Biochemist: The target is a small conductance mechanosensitive channel from the Bacteroidota/Chlorobiota group: MVLSLQNFAGGVVILILKPFHVGDFIEAQGYTGTVKEISIFSTMLNTADKKLVIIPNGPLSTGALINFSAEPLRRADWTMGIAYGDDVGNFKKAINDFIAEDSRILKDPAPSMGLSELADSSVNFTVRVWVDGADYWGVFFDRNEKVYTRFGDYKLNIPFPQMDVHVHNNK

The starting design is a 77-residue minibinder: MSELNEIVKEIMEVIEEIVEILMKKQGLKVNPEEKKEVIDFVRSETKELMKMKGGGNNDEEWKEILKRLKELKKEIS

This is the structural model for those sequences.
Amino acid sequence: MVLSLQNFAGGVVILILKPFHVGDFIEAQGYTGTVKEISIFSTMLNTADKKLVIIPNGPLSTGALINFSAEPLRRADWTMGIAYGDDVGNFKKAINDFIAEDSRILKDPAPSMGLSELADSSVNFTVRVWVDGADYWGVFFDRNEKVYTRFGDYKLNIPFPQMDVHVHNNK
Amino acid sequence: MSELNEIVKEIMEVIEEIVEILMKKQGLKVNPEEKKEVIDFVRSETKELMKMKGGGNNDEEWKEILKRLKELKKEIS
Repeated sequence: MVLSLQNFAGGVVILILKPFHVGDFIEAQGYTGTVKEISIFSTMLNTADKKLVIIPNGPLSTGALINFSAEPLRRADWTMGIAYGDDVGNFKKAINDFIAEDSRILKDPAPSMGLSELADSSVNFTVRVWVDGADYWGVFFDRNEKVYTRFGDYKLNIPFPQMDVHVHNNK
Repeated sequence: MSELNEIVKEIMEVIEEIVEILMKKQGLKVNPEEKKEVIDFVRSETKELMKMKGGGNNDEEWKEILKRLKELKKEIS
């Protein structure tokens, strides 16, 4: 396929799949900037220092890119502990209730939970839920508040905090 | 025939239509083999993206792509 057709085909792919929109801040092909214009053969970026970069759509459509303006689905991985002697069924009920009442938590992909560790002073569960990226922090903070204020209603005893430890791409 | 198979088939047909419309608008004079290569490329990239996004609700993602394709076709027609 000749170079002009490769760029045309890439342009069609970009128009269909919309990996970015005009106004998005992206990194691609060694350049970082805000998308100014998407043409059928090329895409124009404005860099932070006010330069115009013209990137052919062929390489742009097939290469890796980072879209800092996209807010993809994020998986929140929560490690939660309860005291030895607490009822595992009560924990599962509490978490299922919290998931069911928060419309920001997606049903598909489905949430999951499981007992992940019998630690020295706690029984630990891993809970995984999916949210839109924009809702991630709201869901996270609301989960913490619900655990603090409502686990007692389920006859659960909180050992002191279990920290989530994973890498996030927030931007 | 399953609903997903019909959606995928319709997506592939609309992709061909979009490529043809845009080639005509750009005044591109391509032989049948070149046209087929472009259509096949766009179809392949679309399938690869949908495979990567595959999950428990694959039907909804395919339906969204079909909606976007129909909107794009309407805009460029």

Where do they meet?

Structural biologist: Mainly along a hydrophobic helical stretch of the target that includes L5, F8, A9, V12, V13, L15, I16 and L17. The binder meets it with three helices and a loop. All structures and binding outcomes here are computed, and would need checking by experiment.

Biochemist: How do the binder mutations V38M and V42M alter the interaction?

Structural biologist: It is predicted to be greatly diminished. Both valines sit in helix 2, V38 against target F8 and A9, V42 against target V12 and V13. With methionines, no reliable binding arrangement emerges. Longer side chains may crowd the interface, though neither can be blamed alone.

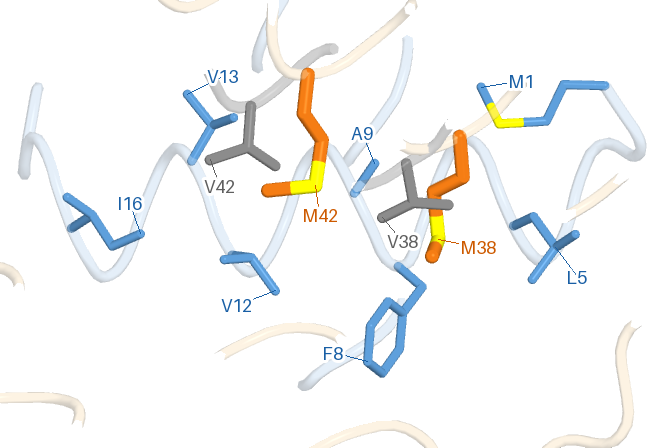
V38M and V42M, with old side chains gray, new ones orange and target residues, including F8, A9, V12 and V13, blue. These views use one predicted model apiece and draw its polar contacts as dashes; the text follows the consensus of the predictions, so the two can differ.

Biochemist: Would an L69V candidate lose grip on the target?

Structural biologist: No, its predicted grip tightens, and L69V is carried forward. This helix 3 position still touches target I16, while binder F41 gains target M1 and binder V42 gains target A9. The shorter hydrophobic side chain may let the helices settle more snugly.

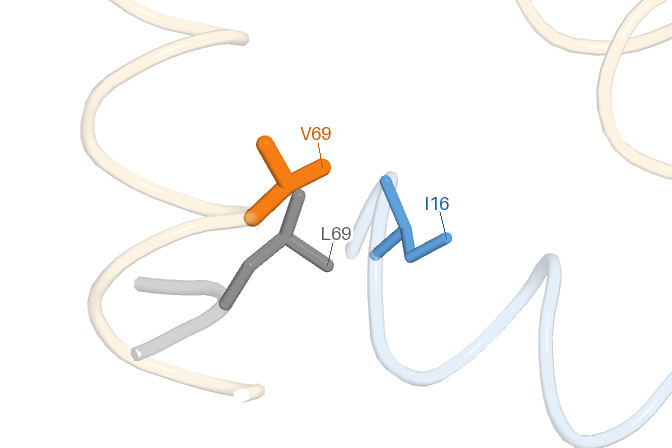
L69V beside target I16.

Biochemist: Is V42L with E45D an upgrade?

Structural biologist: No, a large predicted downgrade. In helix 2, V42 rests on target A9, V12 and V13, and E45 on target V13. The candidate cannot be placed with confidence. Leucine may be too bulky, or aspartate may hold its charge too near the hydrophobic surface.

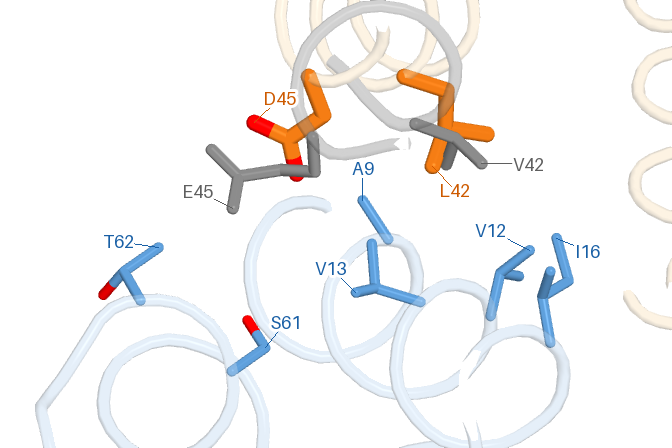
V42L and E45D with target A9, V12 and V13.

Biochemist: How does L28N with L72V stack up against the best design so far?

Structural biologist: Far behind in predicted binding. Loop residue L28 covers target F8, and L72 in helix 3 meets target L15; afterwards, the docking is uncertain. Polar asparagine probably suits an aromatic ring poorly, and valine may fall short, but their effects are not separated.

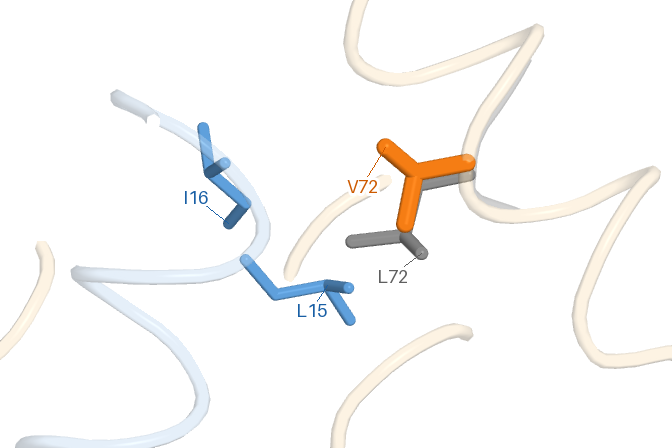
L72V with target L15 and I16.

Biochemist: Would M23A with E34K make a stronger or weaker candidate?

Structural biologist: Much weaker, the predictions suggest. M23 in helix 1 lies against target F8, and E34 in helix 2 against target L5. No dependable complex remains to inspect. Alanine removes hydrophobic bulk and lysine reverses a charge, and either could matter.

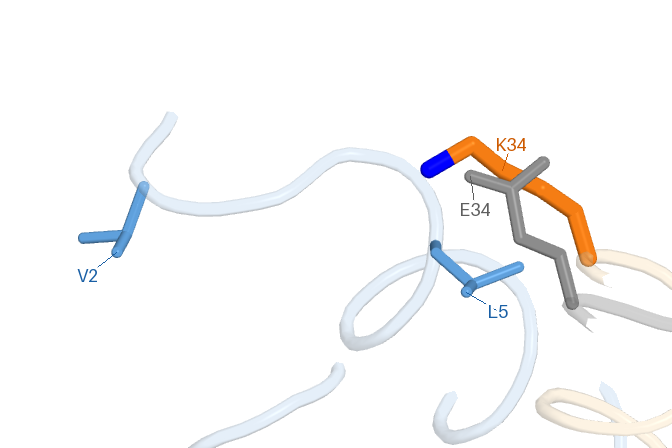
E34K with target V2 and L5.

Biochemist: What does K36E do to the interaction?

Structural biologist: It leaves the modelled interaction about the same and is not kept. Neither side chain at this helix 2 position consistently reaches the target, which may be why reversing the charge matters little.

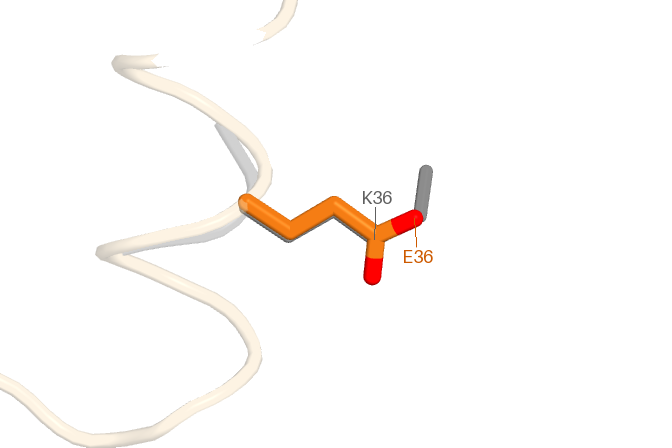
K36E, with no target residue close enough to draw.

Biochemist: Would R68I loosen the binder's grip?

Structural biologist: Yes, the computed grip loosens sharply. In the best design so far, R68 in helix 3 hydrogen-bonds to the backbone of target L17. Isoleucine leans on target I16 instead, and binder V38 loses target M1. Hydrophobic contact apparently cannot replace that polar anchor.

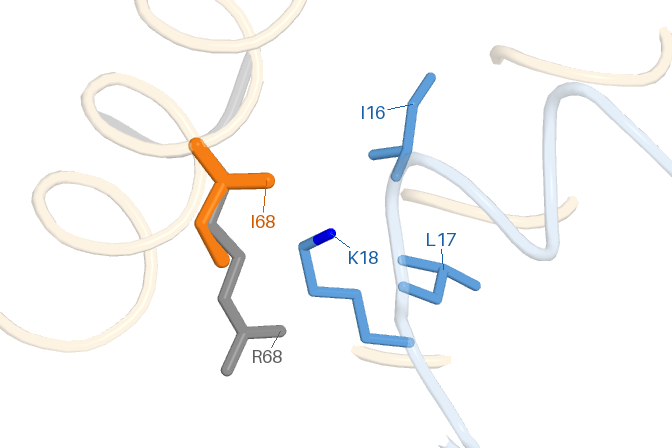
R68I with target I16, L17 and K18.

Biochemist: Does I18Y count as an upgrade?

Structural biologist: More of a predicted sidegrade, so it is dropped. In helix 1, isoleucine grazes target V12, whereas the larger tyrosine rests against it. Binder L22 gains target I40, and binder R68 settles against target I16, moving its hydrogen bond there from target L17. Added contact brings no evident benefit.

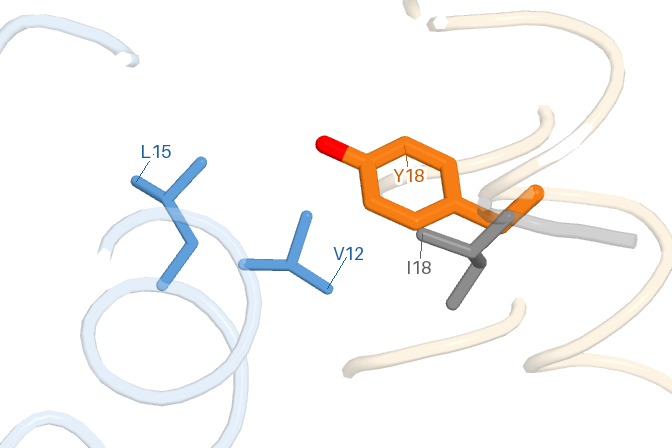
I18Y with target V12 and L15.

Biochemist: Where does V38L with E61T stand against the best design so far?

Structural biologist: Behind it, as modelled. Binder V38 touches target M1, L5, F8 and A9; leucine keeps only F8 and A9, and binder F41 loses target V13 and T62. Position 61 in helix 3 has no stable contact either way, so leucine's shape is the likelier cause, though unproven.

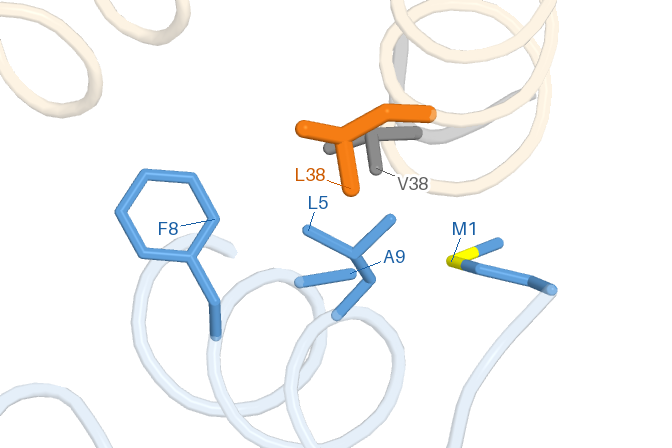
V38L with target M1, L5, F8 and A9.

Biochemist: Is a V30F candidate stronger or weaker?

Structural biologist: Weaker, by prediction. This loop position keeps target L5 and adds target F8. Binder V19 also gains target F8, and binder E37 target L5, but binder V38 and V42 lose target M1 and A9, respectively. The bulky ring may nudge helix 2 out of place.

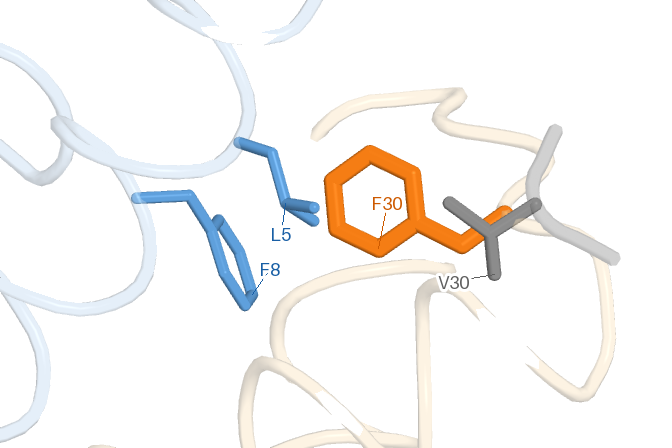
V30F with target L5 and F8.

Biochemist: How do V19I and V38S change the interaction?

Structural biologist: It is expected to be greatly diminished. V19 in helix 1 only brushes target F8 and V12, while binder V38 nestles among target M1, L5, F8 and A9. The candidate finds no convincing placement. Polar serine in that greasy patch is a plausible cause, though isoleucine may contribute.

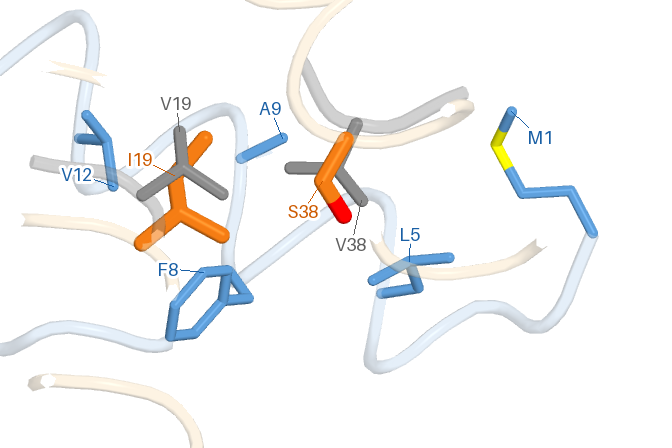
V38S and V19I with target M1, L5, F8, A9 and V12.

Biochemist: Would E61K cost any grip?

Structural biologist: No, the predicted grip stays about the same, and E61 remains. Neither glutamate nor lysine makes lasting target contact from this spot on helix 3.

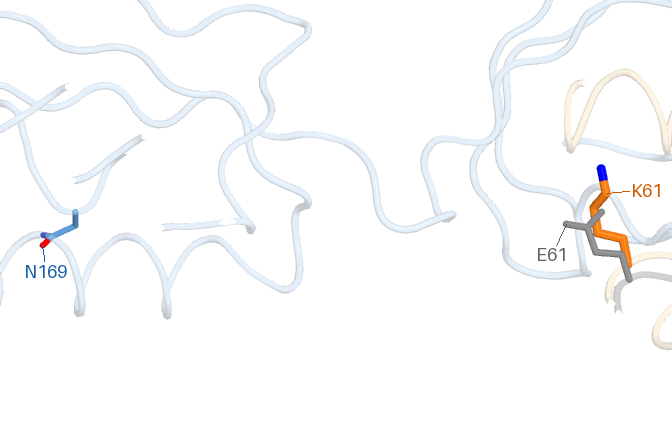
E61K with target N169.

Biochemist: Is E45Q with L49Y an upgrade?

Structural biologist: Yes, a predicted upgrade, and both join L69V. These helix 2 positions keep their partners, target V13 and L17 respectively, while binder V42 loses target A9, so the contacts alone do not explain it. Glutamine removes a charge beside a hydrophobic residue and tyrosine offers a broad ring; either might help.

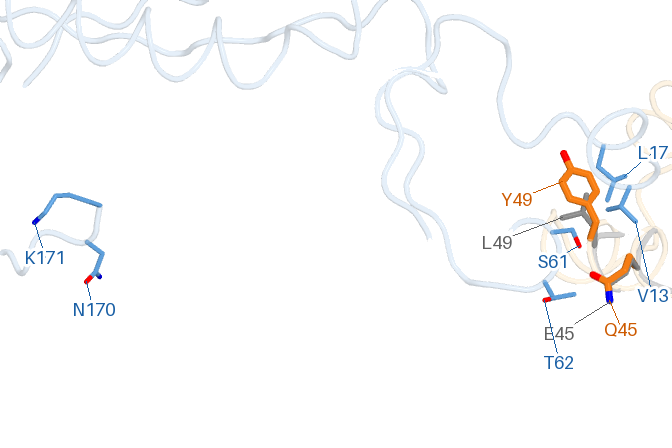
E45Q and L49Y with target V13, L17, S61 and T62.

Biochemist: How does L28F with R68A compare with the best design so far?

Structural biologist: Far behind on computed binding. In the binder's loop, phenylalanine keeps target F8 and adds target L5 and F41, while binder L72 gains target I16. Alanine, however, merely skims target I16 and loses the hydrogen bond to target L17. Given R68I, that loss is the leading suspect, though L28F is not tested alone.

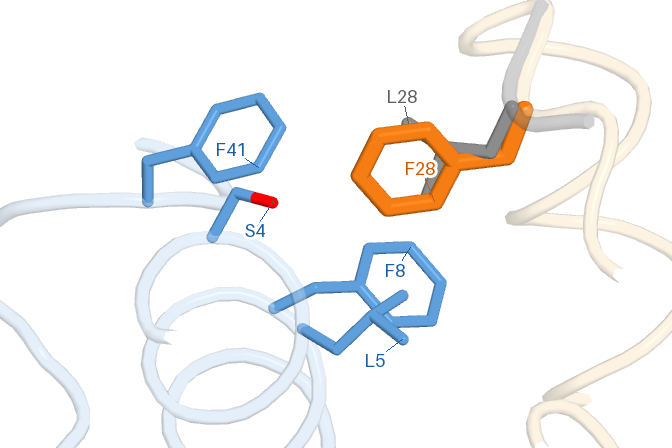
L28F with target S4, L5, F8 and F41.

Biochemist: Would E10Q bind more strongly or more weakly?

Structural biologist: Neither; it is predicted to be equivalent and is left out. This helix 1 position has no persistent target contact, charged or neutral.

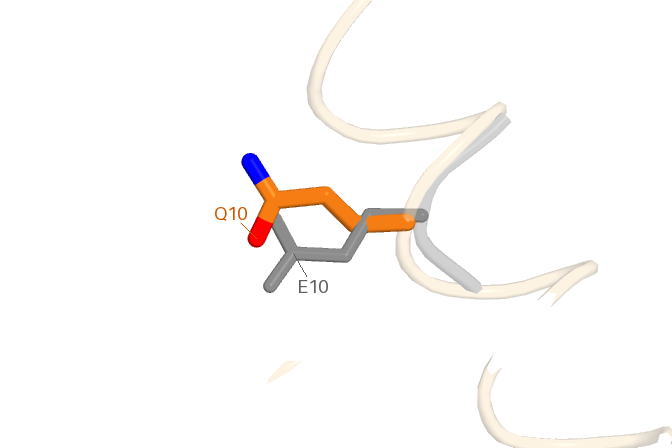
E10Q, with no target residue near enough to show.

Biochemist: How does K63E affect the interaction?

Structural biologist: The computed interaction is essentially unaltered, so K63 stays. Neither residue engages the target steadily from this helix 3 position, echoing K36E and E61K.

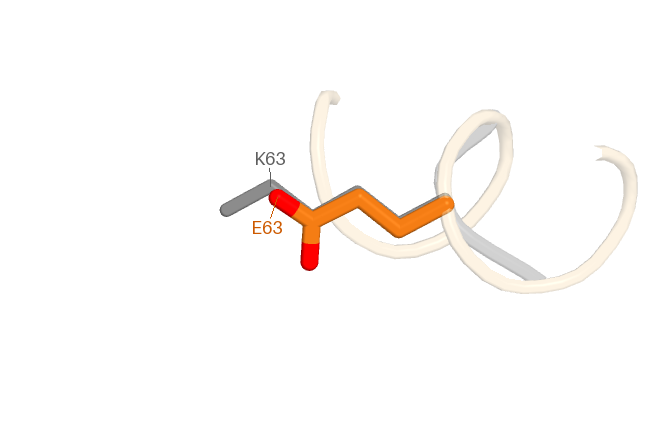
K63E, with no target residue within drawing range.

Biochemist: Would a T46V candidate lose grip?

Structural biologist: No, its modelled grip is about the same, and it is not adopted. Threonine in helix 2 grazes target L17, and valine grazes target I16 and L17, perhaps too lightly for its added hydrophobicity to count. Binder V42 regains target A9 without apparent benefit.

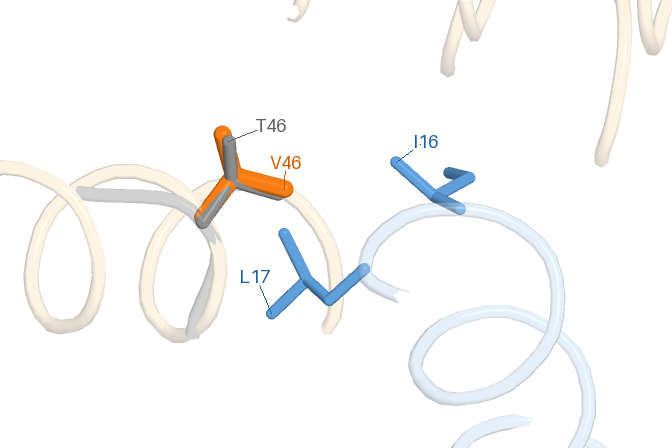
T46V with target I16 and L17.

Biochemist: Would V42T be an upgrade?

Structural biologist: No, a predicted downgrade. Binder V42 sits against target V12 and V13, and threonine keeps only V13. The two are similar in shape, so the likely cost is a hydroxyl facing a nonpolar surface.

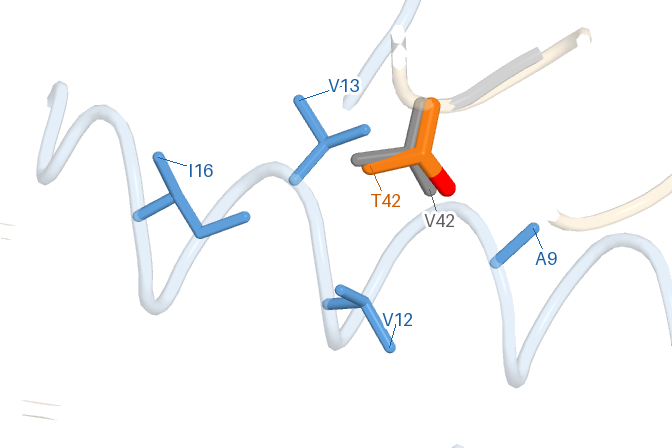
V42T with target A9, V12, V13 and I16.

Biochemist: Which design comes out best overall?

Structural biologist: The one carrying E45Q, L49Y and L69V, which has a confidently modelled interface and is predicted to bind better than the start: MSELNEIVKEIMEVIEEIVEILMKKQGLKVNPEEKKEVIDFVRSQTKEYMKMKGGGNNDEEWKEILKRVKELKKEIS

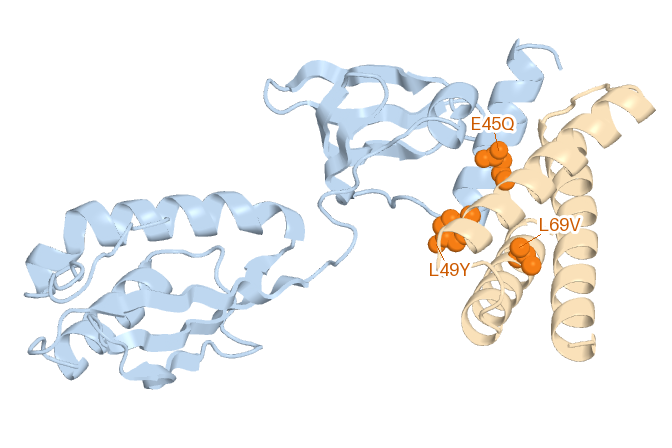
The whole final complex, target pale blue and binder pale orange, with the E45Q, L49Y and L69V side chains as orange spheres.

Biochemist: So what does this target want from a binder?

Structural biologist: The predictions favor a closely fitted hydrophobic face with a polar anchor. At its center, binder V38 and V42 supply compact nonpolar side chains, beside aromatic binder F41. Binder L22, M23 and L28 surround target F8, binder V30 and E34 meet target L5, and binder L72 covers target L15. Valine is favored over leucine at binder position 69, as is the binder pair Q45 and Y49 against target V13 and L17. Binder R68 provides the anchor, a hydrogen bond to the target's backbone.

They argue against replacing that arginine with a nonpolar residue, or putting phenylalanine at binder position 30 or threonine at 42. Longer side chains at 38 or 42, serine at 38 and reduced hydrophobic cover for target F8 also look unfavorable, though that evidence comes from paired mutations. Changing charges away from the interface makes little predicted difference, and extra contacts alone do not ensure a better design.